Client: The target is an ACT domain-containing protein: MTPLPEAAITVSAVRPLDTLLRVAEEARLRRHVRVLTMSLQAMPTTGGSEIELHVQGGHRDVELLCARLRRLVDVRTVMAVPR

The starting antibody Fv, with each chain numbered sequentially, is: VH: QVQLQESGPGLVAPSQSLSITCTVSGFSLTDYSVNWVRQPPGKGLEWLGMIDEEGDTYYNSALKSRLSISKDNSKSQVFLKMNSLHTDDTARYYCARRMYFVMDYWGQGTTVTVSS VL: DIVLTQSPASLSASVGETVTITCRASGNIQDIVAWYQQKQGKSPQLLVYYADNLADGVPSRFSGSGSGTQYSLKINSLQPDDFGSYYCQHSDDGLTFGGGTKLEIK

The predicted pose of the binder on its target:
């Protein structure tokens, strides 16, 4: 059995600290997606904030996590790319 | 190298069924979802459905009653079946690999003509 | 269900010109928009994903933009090889395409 694929998920959001907590809770609830790293960066030149997750999970499971993250109140966009 | 190749019957009579096989290489069907898309002559692209890594299927709601998608992971094959064909089903049929909401690799397509 | 409305349906332009194709969504699609190029007689090829990210190997004269319900594909300095059809695409539980834009040589 090969290891599950890895992805980078970038969440663009407002109210970055509150949003980070909600993102972490959603990721914890996805049993088939394992979070390897999670970081928050403020983007002073754009005025936005980004939360980046590096995860391990099947492509469809990552899509489903992204769908749940997009429904969070302060989330503008969610992008996943393969790693 | 990732490749997808469609194989179909070419010509089919109305009211009969269409069966198309997508053979993939360079990736495993246990790792990627595969979409089916068609294009009538001179017209745009129409999504038909998808089969995911786990074998769950999703269909265009307008066509769902006539479509069936299945796969055989060990043979690297995805199957499309469409029942009750009309002449409007004449199109080029494509399979394409899904990567996070997009289709990054496409087959060359196979033309199916529905004519009496 | 999200509906994508592409405009224009067809467009004539000369080599060297800059053109813009638009895709309007019936609701907020949060940048989950791809653009495909289909040259005559060929399969579609991914150009842009997540609204503004170029797929590998796509020349930088292509660019995507937009947010919410309004998205655009811009082609600077048209080359002979750019003529063909262009489609926007969105996916959630299902998948939908815009109606397409045929880009023809003037």
């Amino acid at each position: 059995m090969t290891p599950l694929p890895e992805a980078a998920i970038t969440v663009s959001a407002v109210r970055p600290l509150d949003t980070l907590l909600r993102v972490a809770e959603e990721a914890r609830l996805r049993r088939h997606v394992r979070v390897l790293t999670m970081s928050l960066q403020a983007m002073p030149t754009t005025g936005g904030s980004e939360i980046e997750l590096h995860v391990q999970g099947g492509h469809r499971d990552v899509e489903l996590l992204c769908a749940r993250l997009r429904r969070l109140v302060d989330v503008r966009t969610v992008m996943a790319v393969p790693r | 190298q990732v490749q997808l190749q469609e194989s179909g019957p070419g010509l089919v009579a109305p009211s009969q069924s269409l069966s198309i096989t997508c053979t993939v290489s360079g990736f495993s069907l246990t790792d990627y979802s595969v979409n089916w898309v068609r294009q009538p002559p001179g017209k745009g692209l129409e999504w038909l459905g998808m089969i995911d890594e786990e074998g769950d299927t999703y269909y265009n709601s307008a066509l769902k009653s006539r479509l069936s998608i299945s796969k055989d992971n060990s043979k690297s094959q995805v199957f499309l079946k469409m029942n009750s064909l009309h002449t409007d089903d004449t199109a080029r049929y494509y399979c394409a690999r899904r990567m996070y909401f997009v289709m990054d690799y496409w087959g060359q397509g196979t033309t199916v003509t529905v004519s009496s | 269900d999200i509906v994508l409305t592409q405009s224009p349906a067809s467009l004539s332009a000369s080599v060297g010109e800059t053109v813009t194709i638009t895709c309007r969504a019936s609701g907020n699609i949060q940048d989950i928009v791809a653009w495909y190029q289909q040259k005559q007689g060929k399969s579609p090829q991914l150009l842009v994903y997540y609204a503004d990210n170029l797929a590998d190997g796509v020349p930088s004269r292509f660019s995507g933009s937009g947010s919410g319900t309004q998205y655009s594909l811009k082609i600077n300095s048209l080359q002979p090889d750019d003529f063909g059809s262009y489609y926007c695409q969105h996916s959630d539980d299902g998948l939908t395409f815009g109606g397409g834009t045929k880009l023809e040589i003037k």

All structures and binding effects discussed here are computed, and none is measured.

Should heavy phenylalanine 101 to asparagine, with light tyrosine 50 to tryptophan, be considered a gain-of-binding variant?

Consultant: No, it is predicted to lose a great deal of binding. Originally, heavy Phe101 in CDR-H3 rests on target Glu63 and Arg70, while light Tyr50 in CDR-L2 lies against target Met79 and hydrogen-bonds to the Ala80 backbone. The variant has no reliable placement, and either change could be responsible. The starting design remains the incumbent, the best so far.

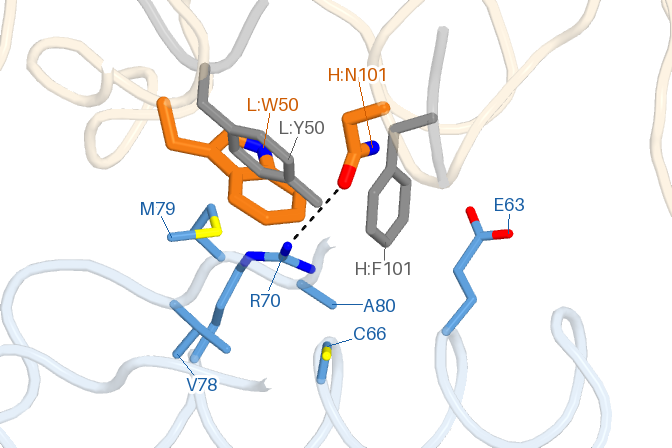
Heavy phenylalanine 101 to asparagine and light tyrosine 50 to tryptophan near target Glu63, Arg70, Met79 and Ala80, with old side chains gray, new ones orange and the target blue. The close-ups each come from a single predicted structure, whose polar contacts are dashed; the text counts only contacts that most of the models share.

Client: Is heavy tyrosine 100 to methionine deleterious to binding?

Consultant: Yes, severely so in the prediction. Heavy Tyr100 in CDR-H3 spans the target's helix, at His59, Val62 and Glu63, and a strand, at Ala80, Val81 and Pro82. With methionine, the complex becomes uncertain. A thin, flexible chain probably cannot fill the space as a broad ring does.

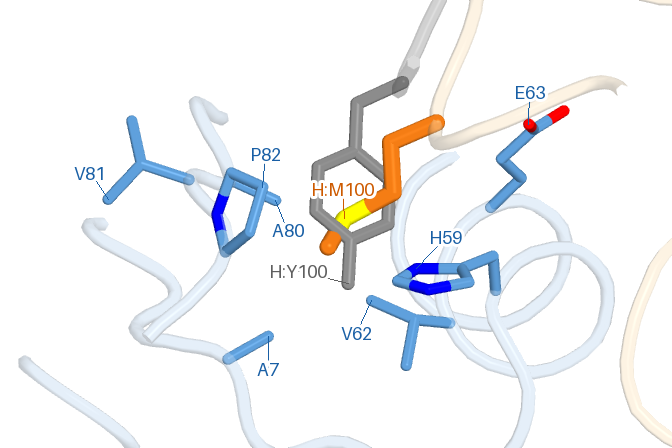
Heavy tyrosine 100 to methionine among target His59, Val62, Glu63, Ala80, Val81 and Pro82.

Client: True or false: heavy tyrosine 58 to aspartate strengthens binding.

Consultant: False; predicted binding gets weaker. Heavy Tyr58 in CDR-H2 hydrogen-bonds to target Arg60. Aspartate has a complementary charge but makes no lasting contact, presumably because it is too short. A new contact between heavy Phe101 and target Cys66 does not make up the loss.

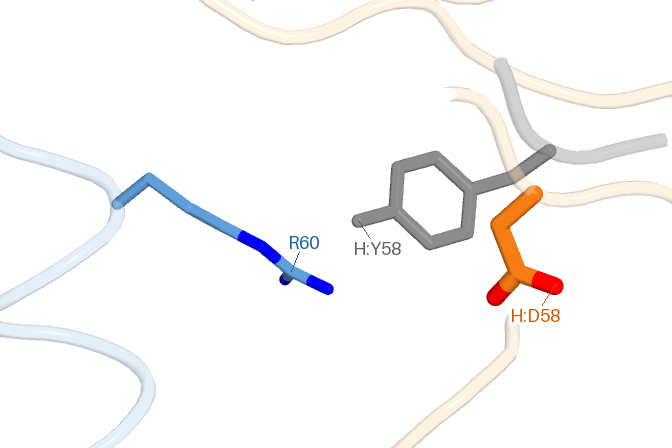
Heavy tyrosine 58 to aspartate beside target Arg60.

Client: Is binding lost with heavy aspartate 31 to asparagine?

Consultant: No, it's predicted to be preserved. This CDR-H1 residue hydrogen-bonds to target His59 through its backbone both before and after, so its charge seems dispensable. Heavy Tyr100 adds a backbone hydrogen bond to target Glu63 and heavy Phe101 meets target Cys66, without a clear benefit. The incumbent stays.

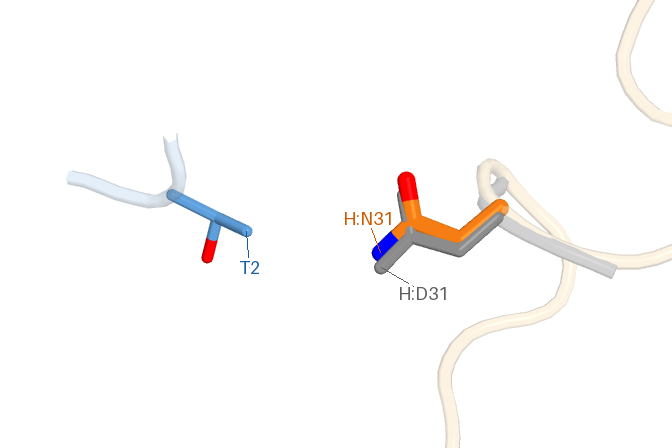
Heavy aspartate 31 to asparagine near target Thr2.

Client: Does heavy tyrosine 100 to lysine count as a gain-of-binding variant?

Consultant: No, modelled binding falls sharply, and no dependable arrangement emerges. Although target Glu63 is nearby, much of what the tyrosine touches is nonpolar: Val62, Ala80, Val81 and Pro82. Lysine probably gives up the ring's packing, as methionine does, while bringing a charge that is costly to bury.

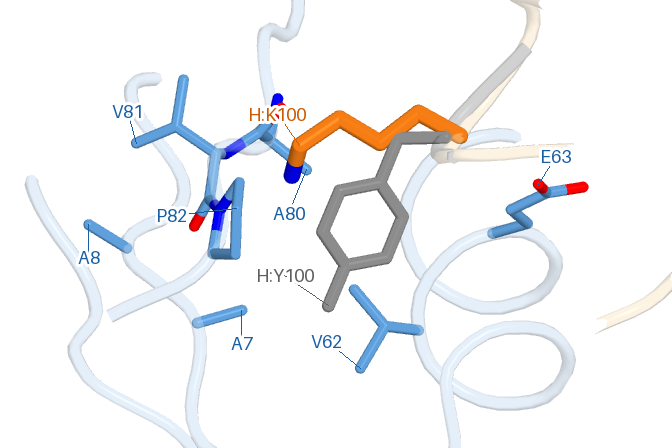
Heavy tyrosine 100 to lysine, overlaid on the incumbent's pose near target Val62, Glu63, Ala80 and Pro82.

Client: Is heavy arginine 98 to threonine deleterious?

Consultant: Yes, it is predicted to be highly deleterious. Heavy Arg98 in CDR-H3 forms a salt bridge with target Glu63, while sitting close to the like charge of target Arg60. Short, neutral threonine cannot form that bridge, and the antibody's position becomes doubtful. The bridge, or arginine's support of the loop, apparently outweighs any repulsion.

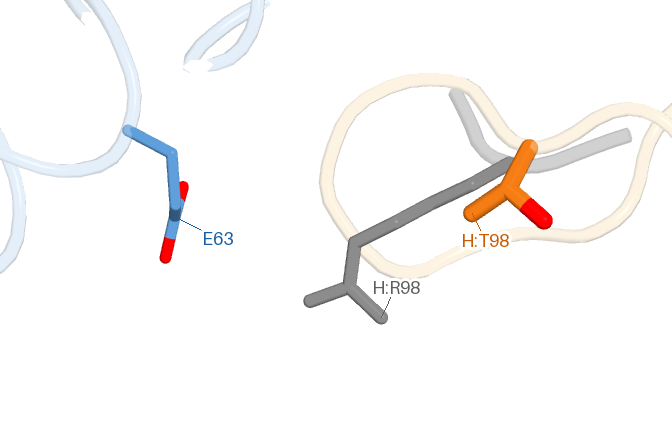
Heavy arginine 98 to threonine beside target Glu63.

Client: True or false: heavy aspartate 52 to alanine, with heavy phenylalanine 101 to isoleucine, strengthens binding.

Consultant: False; binding is expected to be far weaker. In the incumbent, heavy Asp52 in CDR-H2 only grazes target Arg60, and heavy Phe101 rests on target Glu63 and Arg70. The variant yields no trustworthy complex. Alanine removes a negative charge near the arginine, and isoleucine's early branch may fit poorly, but their effects cannot be separated.

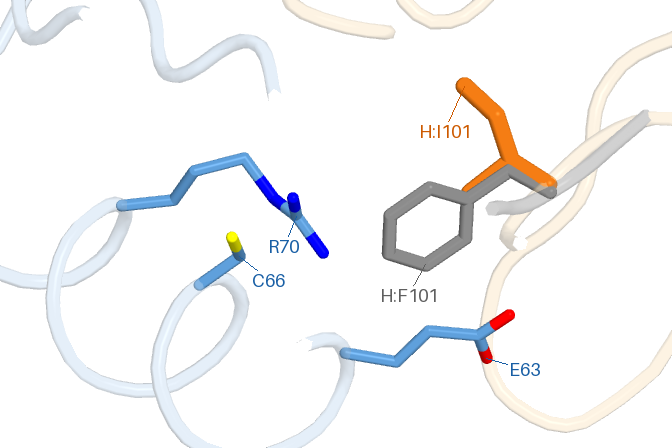
Heavy phenylalanine 101 to isoleucine, overlaid on the incumbent's pose near target Glu63, Cys66 and Arg70.

Client: Is binding lost with heavy tyrosine 100 to arginine?

Consultant: Yes, computed binding declines steeply, leaving no credible placement. Arginine has a flat tip, but it is charged and sits on a flexible stalk. Together with methionine and lysine, this suggests that the space between the target's helix and strand needs a ring's shape, and length alone is insufficient.

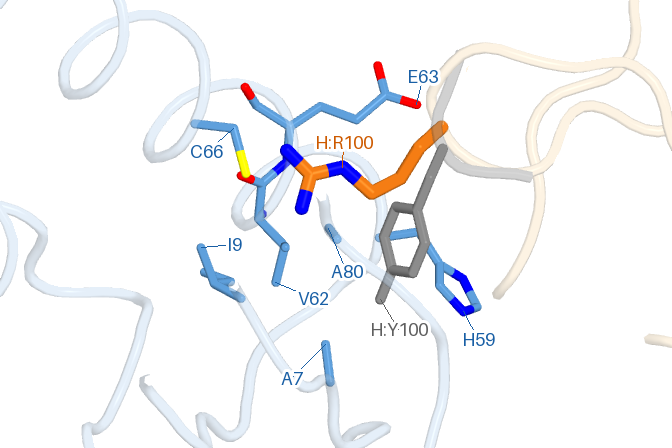
Heavy tyrosine 100 to arginine, overlaid on the incumbent's pose near target Ala7, His59, Val62, Glu63 and Ala80.

Client: Should heavy tyrosine 32 to alanine, with heavy phenylalanine 101 to glutamate, be considered a gain-of-binding variant?

Consultant: No, it loses binding in the prediction. Heavy Tyr32 in CDR-H1 leans on target His59, which alanine hardly reaches. Heavy Glu101 forms a salt bridge with target Arg70 but lies against the like-charged Glu63. Heavy Met99 shifts from target Pro82 to His59, and heavy Tyr58 settles against target Arg60. Lost ring packing and repulsion may both contribute.

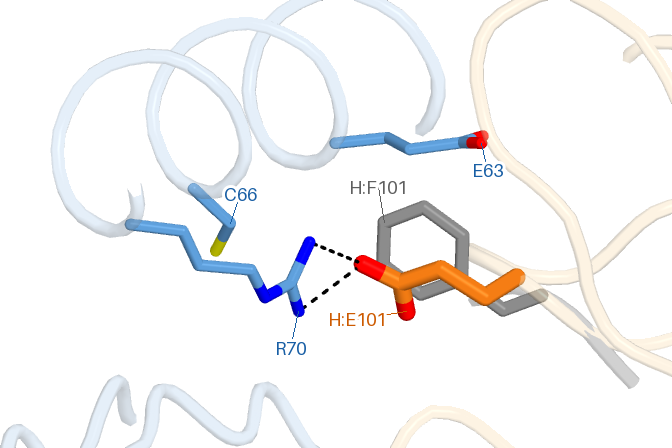
Heavy phenylalanine 101 to glutamate near target Glu63, Cys66 and Arg70.

Client: Is heavy methionine 99 to glutamate, with light aspartate 31 to tyrosine, deleterious?

Consultant: Yes, the predicted damage is large. In the incumbent, heavy Met99 in CDR-H3 touches target Pro82, and light Asp31 in CDR-L1 touches target Thr77. The variant cannot be placed with confidence. A charge may suit the proline poorly, or the bulky tyrosine may crowd the strand; neither change is tried alone.

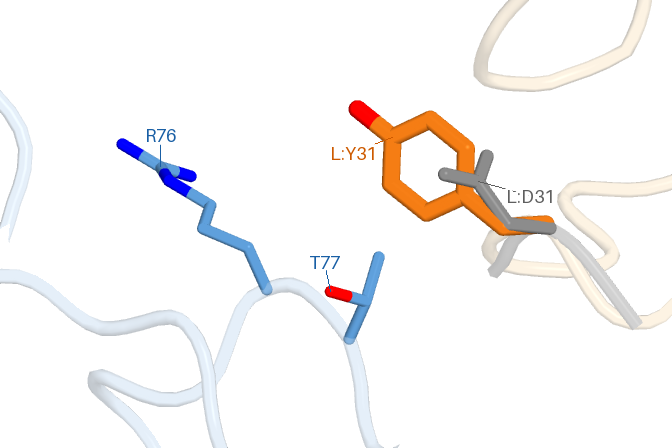
Light aspartate 31 to tyrosine, overlaid on the incumbent's pose near target Arg76 and Thr77.

Client: True or false: heavy phenylalanine 101 to leucine strengthens binding.

Consultant: False; predicted binding is essentially unchanged. Leucine only brushes target Glu63 and Arg70, where the ring packs, and light Gln30 stops resting against Arg70. An aromatic ring therefore seems optional here, and a suitably shaped nonpolar side chain can serve. The incumbent is kept.

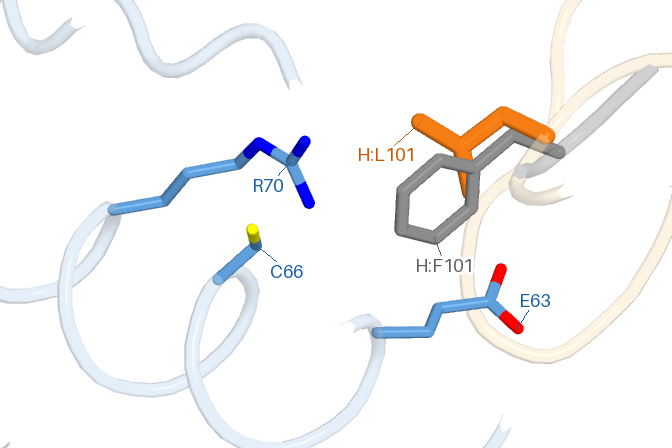
Heavy phenylalanine 101 to leucine near target Glu63, Cys66 and Arg70.

Client: Is binding lost with heavy phenylalanine 101 to histidine?

Consultant: Yes, modelled binding declines heavily. Histidine still lies against target Glu63 and now hydrogen-bonds to both Glu63 and Arg70. However, heavy Arg98 loses its salt bridge to Glu63, and light Gln30 its packing on Arg70. Heavy Glu54 also moves away from the like-charged target Asp61. Since leucine tolerates the same Gln30 loss, the broken bridge is the likelier cause: new hydrogen bonds may come at the expense of a more valuable interaction.

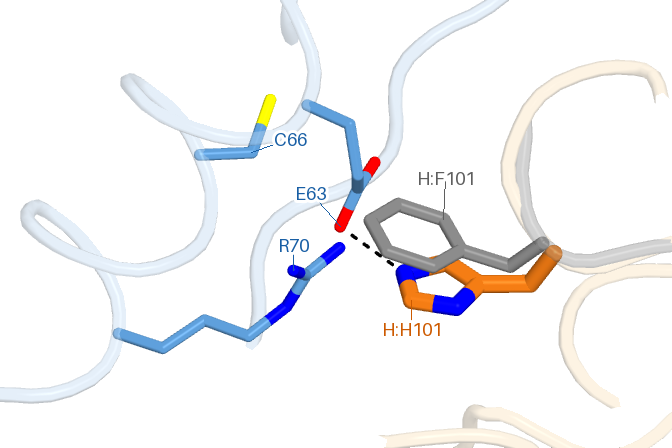
Heavy phenylalanine 101 to histidine near target Glu63, Cys66 and Arg70.

Client: Would heavy tyrosine 58 to lysine, with heavy phenylalanine 101 to asparagine, be a gain-of-binding variant?

Consultant: No, a large loss is predicted. Heavy Lys58 gives up the hydrogen bond to target Arg60, which may repel it, and finds no stable partner. Heavy Asn101 scarcely meets target Glu63 and Arg70. Both changes remove a ring and a contact, so neither can be singled out.

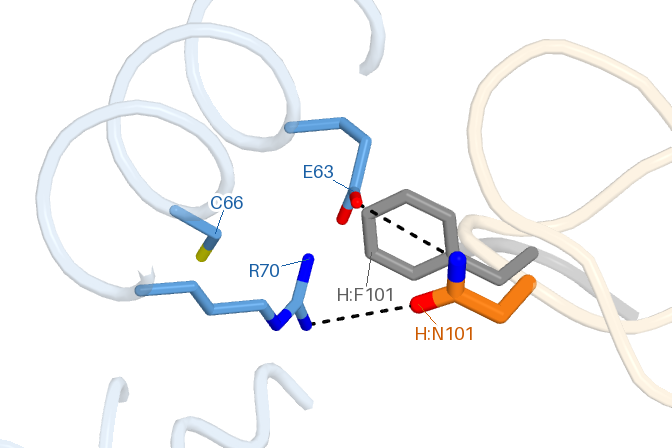
Heavy phenylalanine 101 to asparagine near target Glu63, Cys66 and Arg70.

Client: Is light aspartate 52 to serine, with light glycine 94 to serine, deleterious?

Consultant: No; it is predicted to be advantageous, and this pair becomes the incumbent. Neither position, in CDR-L2 and CDR-L3 respectively, holds a steady contact with the target before or after. Elsewhere, light Asp93 gains a salt bridge to target Arg60, heavy Tyr100 a backbone hydrogen bond to target Glu63, and heavy Phe101 a contact with target Cys66.

The heavy-chain gains also appear in the neutral asparagine 31 trial, so the bridge is the more distinctive feature. Replacing flexible glycine might steady the neighboring Asp93, but neither serine is tested separately.

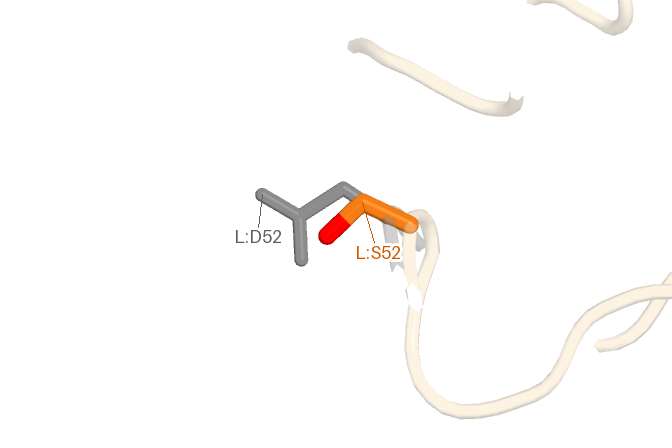
Light aspartate 52 to serine, with no target residue near enough to draw.

Client: True or false: light isoleucine 32 to valine, added to those serines, strengthens binding.

Consultant: True, predicted binding improves, making this the new incumbent. Valine keeps this CDR-L1 position's contact with target Arg70 while being one carbon smaller. Nearby, light Gln30, already hydrogen-bonded to the backbone of target Arg70 and Arg76, adds a bond to the Val75 backbone and rests against Arg76. The trimmed side chain plausibly lets the loop sit closer.

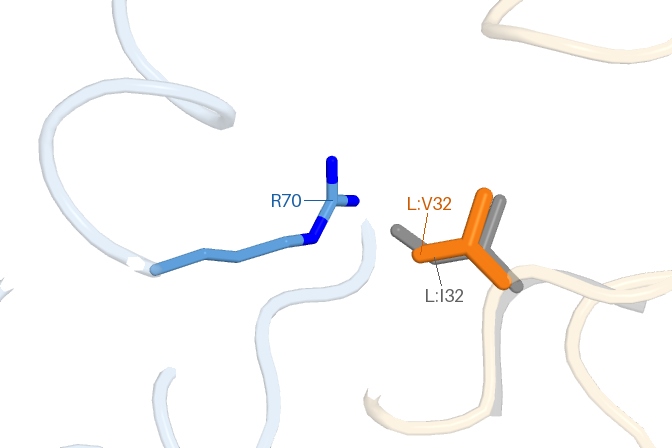
Light isoleucine 32 to valine beside target Arg70.

Client: Is binding lost with light aspartate 92 to arginine and light aspartate 93 to tryptophan?

Consultant: Yes, it is expected to decline drastically. In the incumbent's CDR-L3, light Asp92 lightly touches target Arg60 and light Asp93 forms the salt bridge with it. The variant has no convincing bound arrangement. Together the changes replace two acids with a positive charge and a bulky ring beside an arginine, probably spoiling the charge match. Neither is kept.

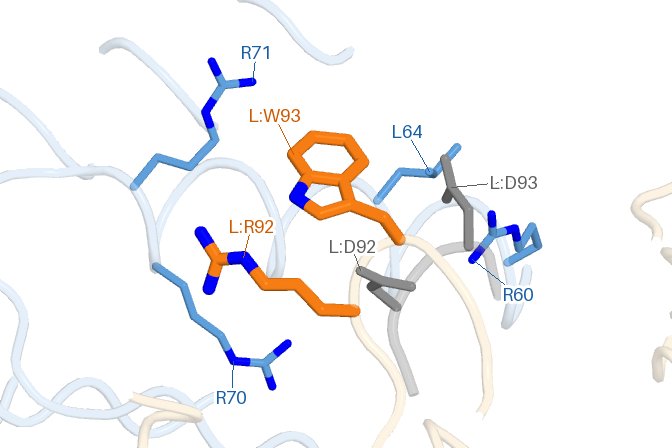
Light aspartate 92 to arginine and aspartate 93 to tryptophan, overlaid on the incumbent's pose near target Arg60, Leu64, Arg70 and Arg71.

Client: Which design is best overall, and what does this target want?

Consultant: The best carries three light-chain changes: isoleucine 32 to valine, aspartate 52 to serine and glycine 94 to serine. It is predicted to bind far better than the start, with a confidently modelled interface. Its sequence is: VH: QVQLQESGPGLVAPSQSLSITCTVSGFSLTDYSVNWVRQPPGKGLEWLGMIDEEGDTYYNSALKSRLSISKDNSKSQVFLKMNSLHTDDTARYYCARRMYFVMDYWGQGTTVTVSS VL: DIVLTQSPASLSASVGETVTITCRASGNIQDVVAWYQQKQGKSPQLLVYYASNLADGVPSRFSGSGSGTQYSLKINSLQPDDFGSYYCQHSDDSLTFGGGTKLEIK

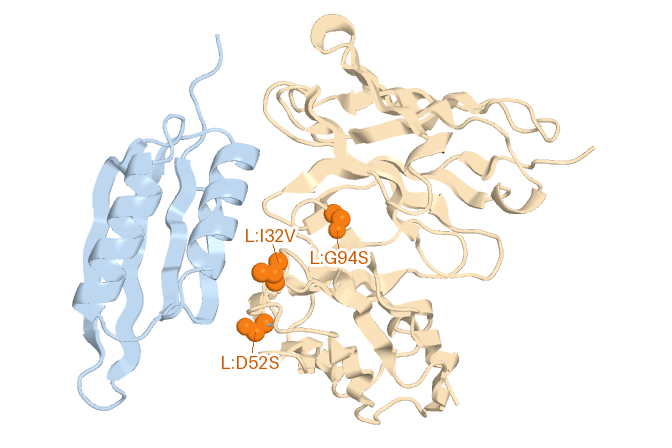
The whole final complex, with the target pale blue, the binder pale orange and the changed side chains as orange spheres.

Consultant: The predictions favor a CDR-H3 with tyrosine at heavy 100 between the target's helix and strand, arginine at heavy 98 paired with target Glu63, and phenylalanine or leucine at heavy 101. Around target Arg60, they favor the reach of heavy Tyr58 and an acid at light 93. Near target Arg70, they favor compact valine at light 32, with light Gln30 bonding to the target's backbone. Heavy Tyr32 and Met99 against target His59 and Pro82, and light Tyr50 against target Met79, look worth keeping, though each is changed only in a pair.

The predictions disfavor flexible or charged replacements at heavy 100, polar ones at heavy 101, losing the bridge to target Glu63, and probably added positive charge near target Arg60. The modelled gains come from small light-chain changes that leave the central heavy-chain side chains intact.